Q: The target is a DUF4238 domain-containing protein from Pseudomonadota, possibly a single domain of it.

Target sequence: MTVLPRLILLHKQATSGRVRFLCPGSGVVAFKPLPALSALRDEDYSPTIQFHPTAVVREAEIQLGLAEGAIEPVADFQAWVDTPEGDLPVLLAAFVGIDPPFAAAERIHARFIAITESRQLSELERNLLRRAYEHVLG

Starting minibinder: NILHKVLSPKEKEEVFKEGSKGGDFEPLSELLAKLYMKHPKKLSKKERDEFIDAIINMADAFRDFKNN

Backbone model:
Amino acid sequence: MTVLPRLILLHKQATSGRVRFLCPGSGVVAFKPLPALSALRDEDYSPTIQFHPTAVVREAEIQLGLAEGAIEPVADFQAWVDTPEGDLPVLLAAFVGIDPPFAAAERIHARFIAITESRQLSELERNLLRRAYEHVLG
Amino acid sequence: NILHKVLSPKEKEEVFKEGSKGGDFEPLSELLAKLYMKHPKKLSKKERDEFIDAIINMADAFRDFKNN
């Protein structure tokens, strides 16, 4: 069975630079928790396999009830999570638009969080957010 | 603390004032992101990671103080 990539979804406001991450439930890796006993691979871990984000991005739009094109991949970001079932790639994608889709998040009982609101996340997910945040501030 | 090493006294005062306001801390994170983008070019990868960690920890410290 091929394991599909997972996404971190964010919005970066163009004028302020404010970054918000979609948090469905208690985590930021959409749309369900990472498997138990997962560990984040080192940042320089770079297997030759590339995943194209189109399918996972379209699935995220569907899950949020958003039109095609509402989410765009963020280039040059890829993290790897070592799970009991194998390596799991985590990609980054951003909501298109001036504002985050707050209503869509509410419909699925998700919320947007700033990096300063990440206290309750696991160490793994905090590290993932740190990488994503640095990447988009970049 | 990396913020102490990187931020000017005026910048530290701005951060403290913003953190002391309370609320949702998005304005604090926005201020710290601007300061990060101003200073990061000479920081090592480790120092950049420490800066982002310091942002998170500072918000937690203010939050804990306000909630007690």
């Amino acid at each position: 069975m091929t394991v599909l990539p997972r996404l971190i979804l964010l919005h970066k406001q163009a004028t302020s630079g404010r970054v918000r991450f979609l948090c469905p439930g208690s985590g930021v890796v959409a749309f369900k928790p990472l498997p138990a006993l997962s560990a984040l691979r080192d940042e320089d871990y770079s297997p030759t396999i590339q995943f194209h984000p189109t399918a996972v991005v379209r699935e995220a739009e569907i899950q949020l009830g958003l039109a095609e094109g509402a989410i765009e991949p963020v280039a040059d970001f890829q993290a790897w999570v070592d799970t009991p079932e194998g390596d799991l790639p985590v990609l980054l994608a951003a909501f298109v638009g001036i504002d985050p889709p707050f209503a869509a998040a509410e419909r699925i009982h998700a919320r947007f969080i700033a990096i300063t609101e990440s206290r309750q996340l696991s160490e793994l997910e905090r590290n993932l957010l740190r990488r994503a945040y640095e990447h988009v501030l970049g | 603390n990396i913020l102490h090493k990187v931020l000017s006294p005026k910048e530290k005062e701005e951060v403290f004032k913003e953190g002391s306001k309370g609320g949702d801390f998005e304005p604090l994170s926005e201020l710290l992101a601007k300061l990060y983008m101003k200073h990061p070019k000479k920081l090592s990868k480790k120092e950049r990671d420490e800066f982002i960690d310091a942002i998170i920890n500072m918000a937690d410290a203010f939050r804990d103080f306000k909630n007690n």

A: Every structure and binding outcome here comes from computational prediction, not measurement.

Q: The first step is R48I. The binder's R48, in helix 4, forms a salt bridge with target E134. Is this a gain or a loss for binding?

A: A predicted loss, so the starting design remains the incumbent. The variant has no reliable placement on the target. Isoleucine cannot pair with glutamate, which may contribute.

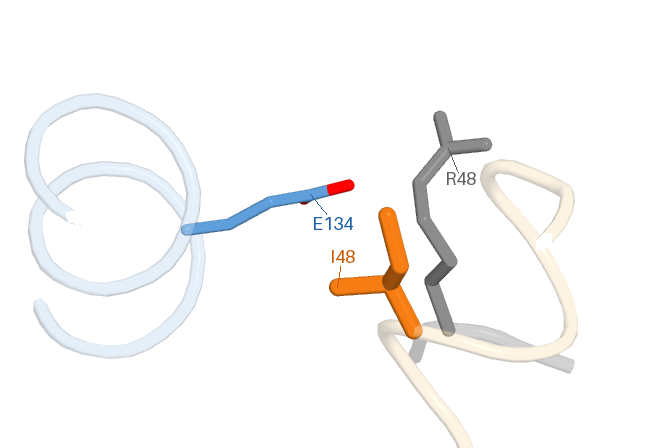
R48I beside target E134, with the old side chain gray, the new one orange and target residues blue. Throughout, dashed lines are the polar contacts of just the one model drawn; only those that persist from model to model count as bonds in the text.

Q: In the same helix, K45 forms salt bridges with target E43 and E134. What is the impact of K45M on binding strength?

A: Predicted strength increases, and this becomes the incumbent. M45 makes no lasting contact, but the interface shifts. The binder's D49 gains a backbone hydrogen bond with target R130, while I55 packs against target Y133 and I56 against R130. The binder gives up R48's salt bridge and the packing of E26 on target R18 and S29 on target T116. The benefit may lie in how helix 4 now sits.

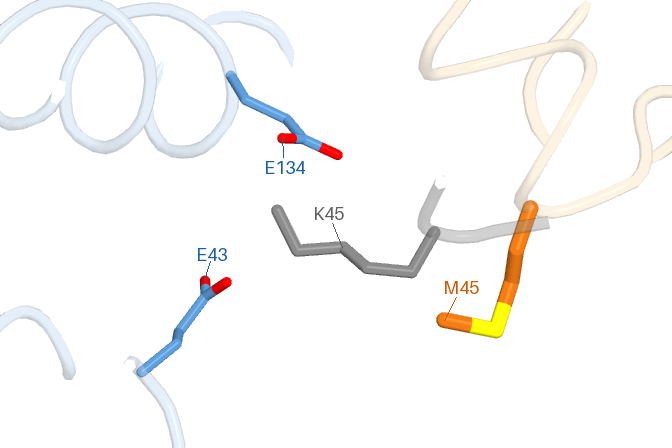
K45M with target E43 and E134.

Q: With M45 in place, the binder's I52 rests against target R130 and Y133. Would I52Q tighten or loosen the grip?

A: Loosen it greatly, the prediction says, leaving no dependable pose. A polar amide is probably a poor substitute against an aromatic ring and arginine's hydrocarbon stem.

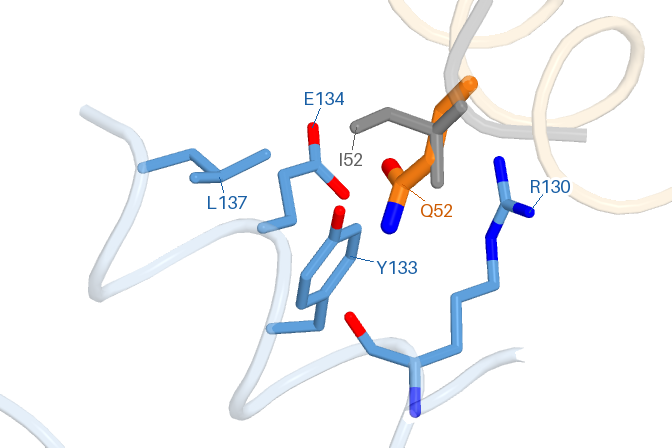
I52Q overlaid on the earlier pose, with target R130, Y133, E134 and L137.

Q: Next come D49E and D64K together. D49 has a salt bridge and backbone hydrogen bond with target R130 and lies near the like-charged E134. D64 has no stable contact. Which way does affinity move?

A: Sharply downward in the prediction, with the binding position unresolved. A longer acid might disturb the R130 pairing, but the two mutations' effects cannot be separated.

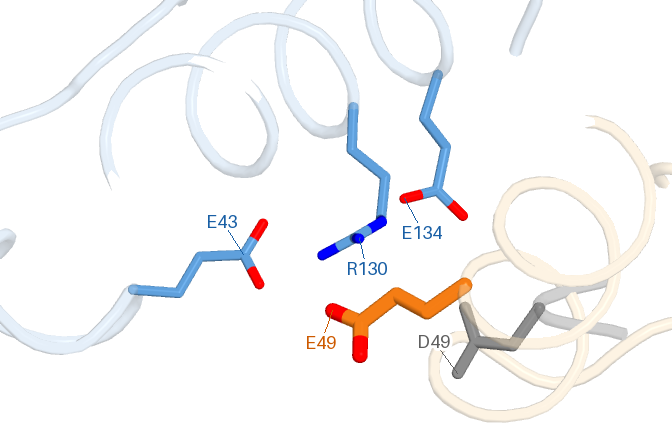
D49E with target E43, R130 and E134.

Q: I55V shortens the binder side chain lying against target Y133. Gain or loss?

A: A large predicted loss, and no convincing complex emerges. Valine is just one carbon smaller, which suggests that reaching the ring matters as well as being hydrophobic.

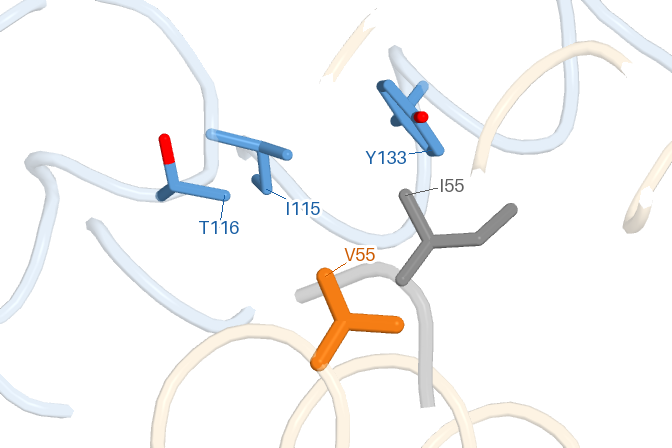
I55V with target I115, T116 and Y133.

Q: The binder's A33 packs against target L137, and M58 grazes target T116. What do A33W and M58Q do to binding strength?

A: Computed strength falls steeply, and the pose becomes uncertain. Tryptophan may not fit where alanine sat, though glutamine could also be responsible.

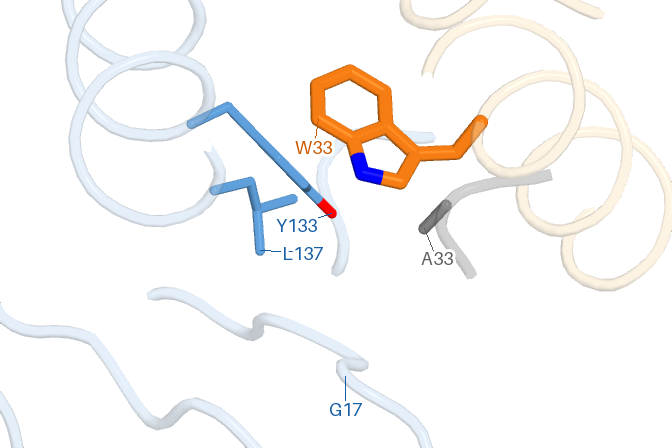
A33W with target G17, Y133 and L137.

Q: In helix 3, E30 lies along target R18 and forms a salt bridge with it. Does E30A tighten or loosen the hold?

A: It is expected to loosen it considerably, with no trustworthy pose. Alanine removes both charge and reach, so the binder probably loses an anchor on that loop.

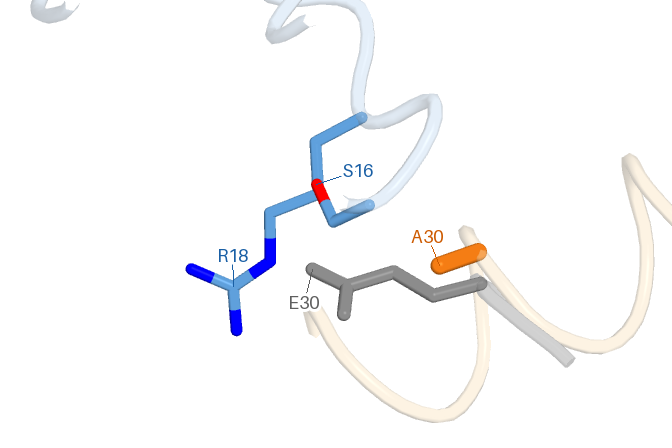
E30A with target S16 and R18.

Q: The binder's E26 only brushes target R18. Where does affinity go with E26D?

A: Far downward, as modelled, and the binder finds no clear placement. The charge is preserved, so length or aspartate's weaker helix preference may matter. The faint original contact does not explain it.

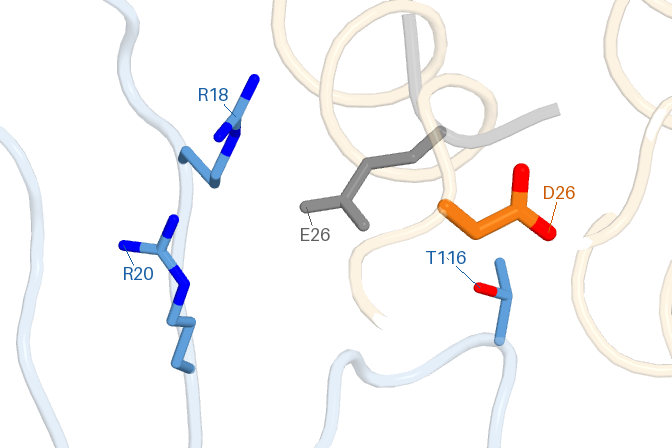
E26D with target R18, R20 and T116.

Q: S29, also in helix 3, makes marginal contact with target T116. Is S29E a gain or a loss?

A: A heavy predicted loss, without a credible docking arrangement. There may be too little room here for a larger, charged group.

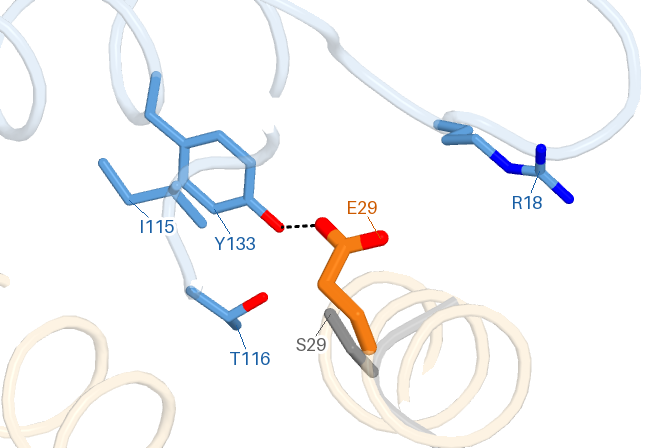
S29E with target R18, I115, T116 and Y133.

Q: The binder's Y36 leans on target L137. How does Y36E affect binding strength?

A: Predicted strength drops a long way, and the complex is poorly defined. Glutamate likely cannot cover leucine as an aromatic ring does.

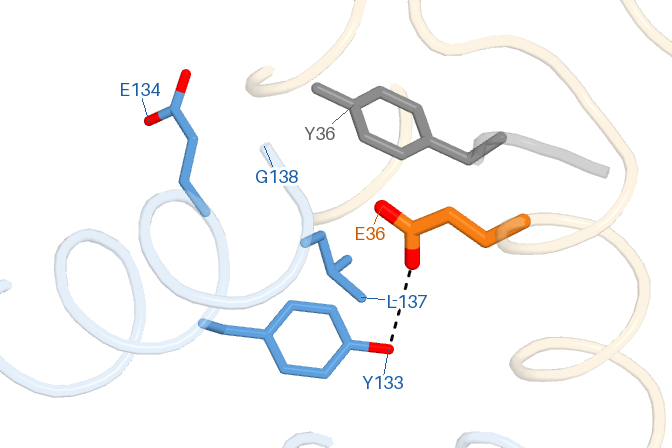
Y36E with target Y133, E134, L137 and G138.

Q: Back at I52, which packs against target R130 and Y133, would I52E make the grip tighter or looser?

A: Much looser, by prediction, with no settled pose. Glutamate could in principle pair with R130, but its result resembles glutamine's, suggesting that this position needs nonpolar packing.

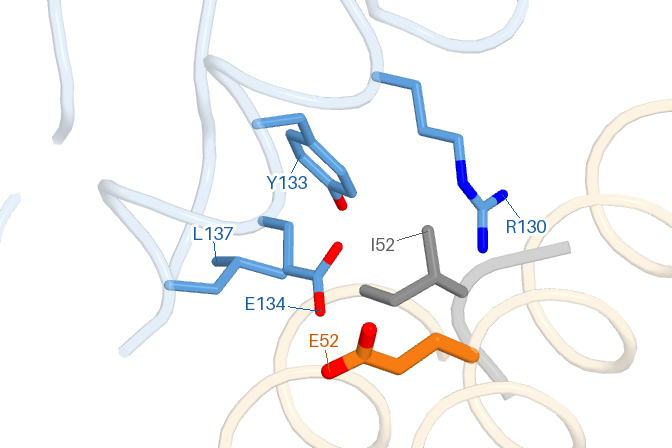
I52E overlaid on the earlier pose, with target R130, Y133, E134 and L137.

Q: The binder's M37 touches target L137, and I56 touches target I115 and R130. Which direction does affinity take with M37I plus I56V?

A: Steeply downward in the model, which cannot place the binder with confidence. Both replacements are hydrophobic but reach less far, so either might leave a gap.

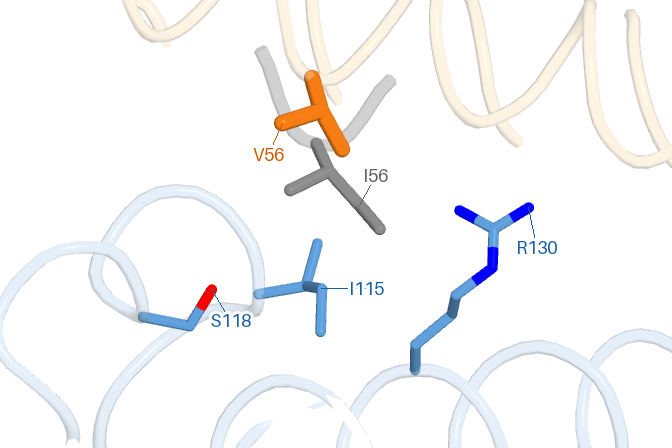
I56V overlaid on the earlier pose, with target I115, S118 and R130.

Q: D53 forms a salt bridge with target R130, and N57, in the binder's loop after helix 4, hydrogen-bonds to target R119. Are D53E and N57W together a gain or a loss?

A: A major predicted loss, with no reliable binding mode. The longer acid may misalign the bridge, or tryptophan may spoil the hydrogen bond. This pair cannot tell us which.

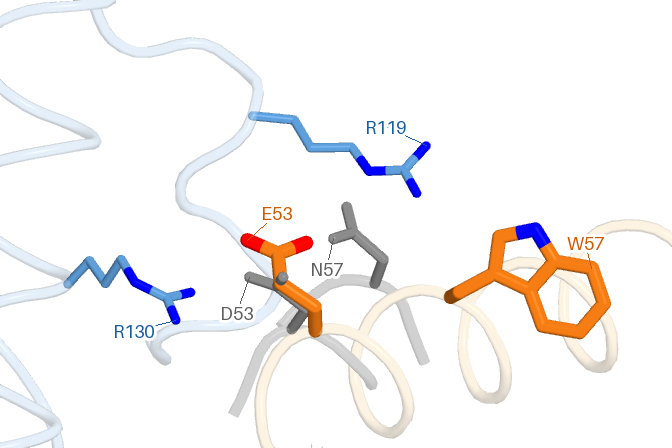
D53E and N57W overlaid on the earlier pose, with target R119 and R130.

Q: What happens to binding strength with D53W and I55H, replacing the binder's salt bridge to target R130 and its packing against target Y133?

A: Computed strength decreases greatly, and the placement is doubtful. One mutation removes a charge partner and the other makes a greasy contact more polar, so either could account for it.

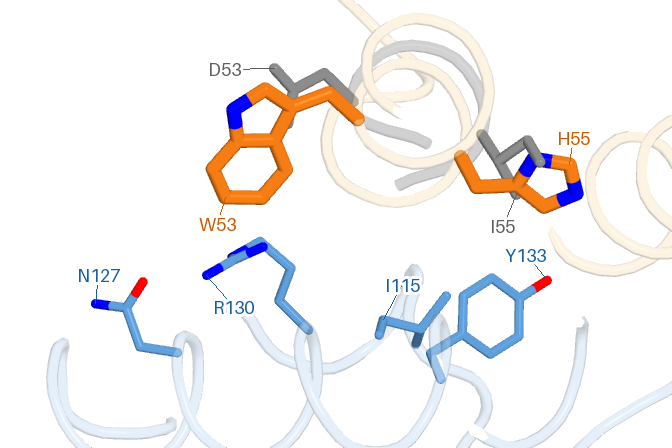
I55H and D53W with target I115, N127, R130 and Y133.

Q: I55L and N57Y alter the binder residues that pack against target Y133 and hydrogen-bond to target R119. Tighter or looser?

A: Far looser is the prediction, again without a firm pose. Leucine branches differently and tyrosine is much bulkier than asparagine. Shape may matter at both sites, but neither mutation is isolated.

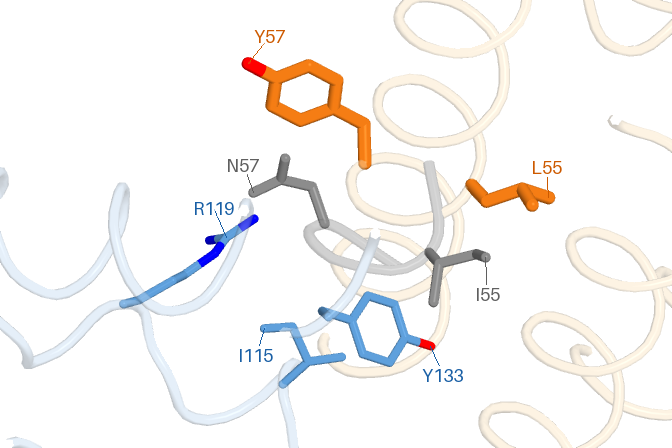
I55L and N57Y overlaid on the earlier pose, with target I115, R119 and Y133.

Q: E26G removes the binder side chain that skims target R18. Which way does affinity go?

A: Predicted affinity falls sharply, and no pose stands out. Glycine and aspartate are both shorter than glutamate and poorer helix formers, so reach or helix stability could explain both results.

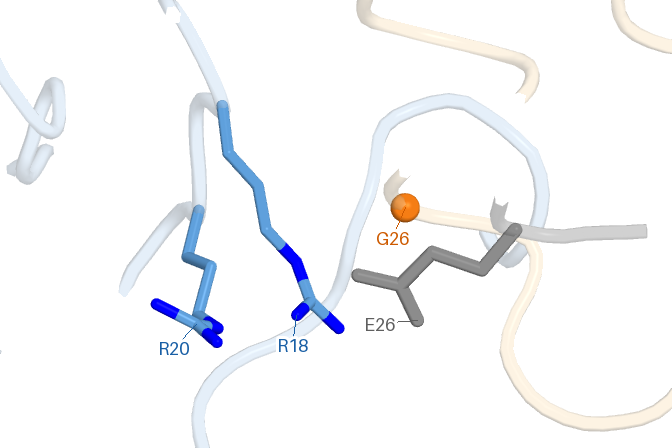
E26G with target R18 and R20.

Q: M58, at the start of the binder's helix 5, makes only glancing contact with target T116. Is M58P a gain or a loss?

A: A predicted gain, and it replaces the K45M design as the incumbent. P58 packs against T116, though the binder's I52 loses contact with target Y133. Proline is well tolerated at the start of a helix, and its rigid ring may steady this corner.

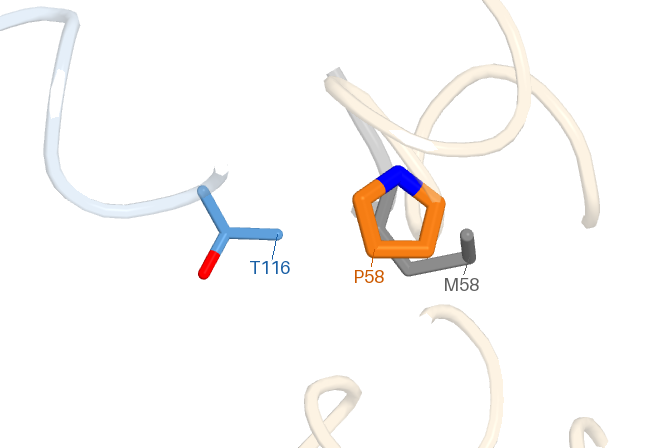
M58P with target T116.

Q: In helix 3, K34 lightly touches target T15 and S16, while P40 has no persistent contact. What is the impact of K34R with P40V?

A: Modelled binding strength increases, and both carry forward. R34 packs against target S16, V40 just reaches target L137 and G138, and I52 regains target Y133. Better contact at either end of this stretch may help, but neither mutation can be credited alone.

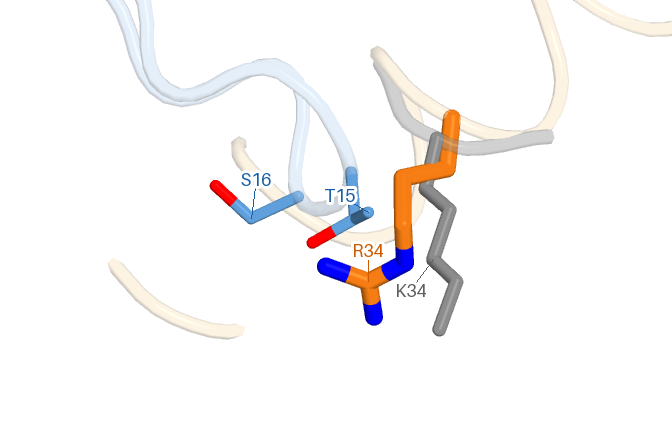
K34R with target T15 and S16.

Q: R34E reverses the charge of the binder residue now resting on target S16. Does the grip tighten or loosen?

A: It is predicted to tighten, giving a new incumbent. E34 packs against target S16 and G17 and hydrogen-bonds to G17's backbone. The binder's E26 and E30 gain salt bridges with target R20, and E30 also packs against G17. An acid can accept a backbone hydrogen bond, and probably suits a region carrying target K12, R18 and R20 better than lysine or arginine does.

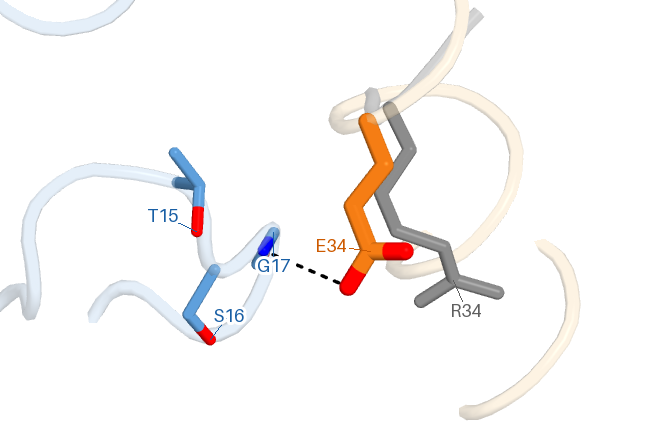
R34E with target T15, S16 and G17.

Q: Which design is best overall?

A: This last one, carrying K34E, P40V, K45M and M58P. It is predicted to bind far better than the start, with a confidently modelled interface.

Final sequence: NILHKVLSPKEKEEVFKEGSKGGDFEPLSELLAELYMKHVKKLSMKERDEFIDAIINPADAFRDFKNN

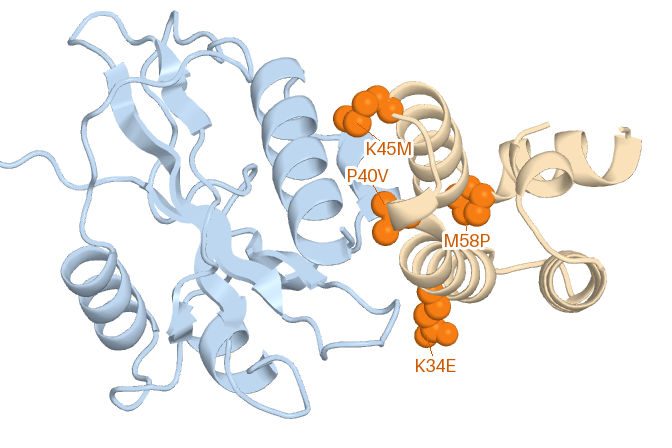
The final complex, with the target pale blue, the binder pale orange and side chains that differ from the start as orange spheres.

Q: What does this target want from a binder?

A: The predictions favor acids on helix 3, at binder positions 26, 30 and 34, facing the target's stretch from S16 to R20. They also favor a closely fitted hydrophobic surface: Y36 and M37 against target L137, V40 against G138, I52 and I55 against Y133, and I56 against I115. Around that surface, the binder's D49 and D53 pair with target R130, N57 hydrogen-bonds to target R119, and P58 rests on target T116. Methionine is preferred to lysine at binder position 45, despite the lost salt bridges.

The predictions disfavor shortening E26, E30 or I55, making I52 polar, placing glutamate at 29 or 36, and, in the starting design, isoleucine at 48. Bulky aromatics at 33, 53 and 57 also look risky, though they appear only in paired mutations. Since these variants lack reliable poses, the explanations for their losses remain tentative.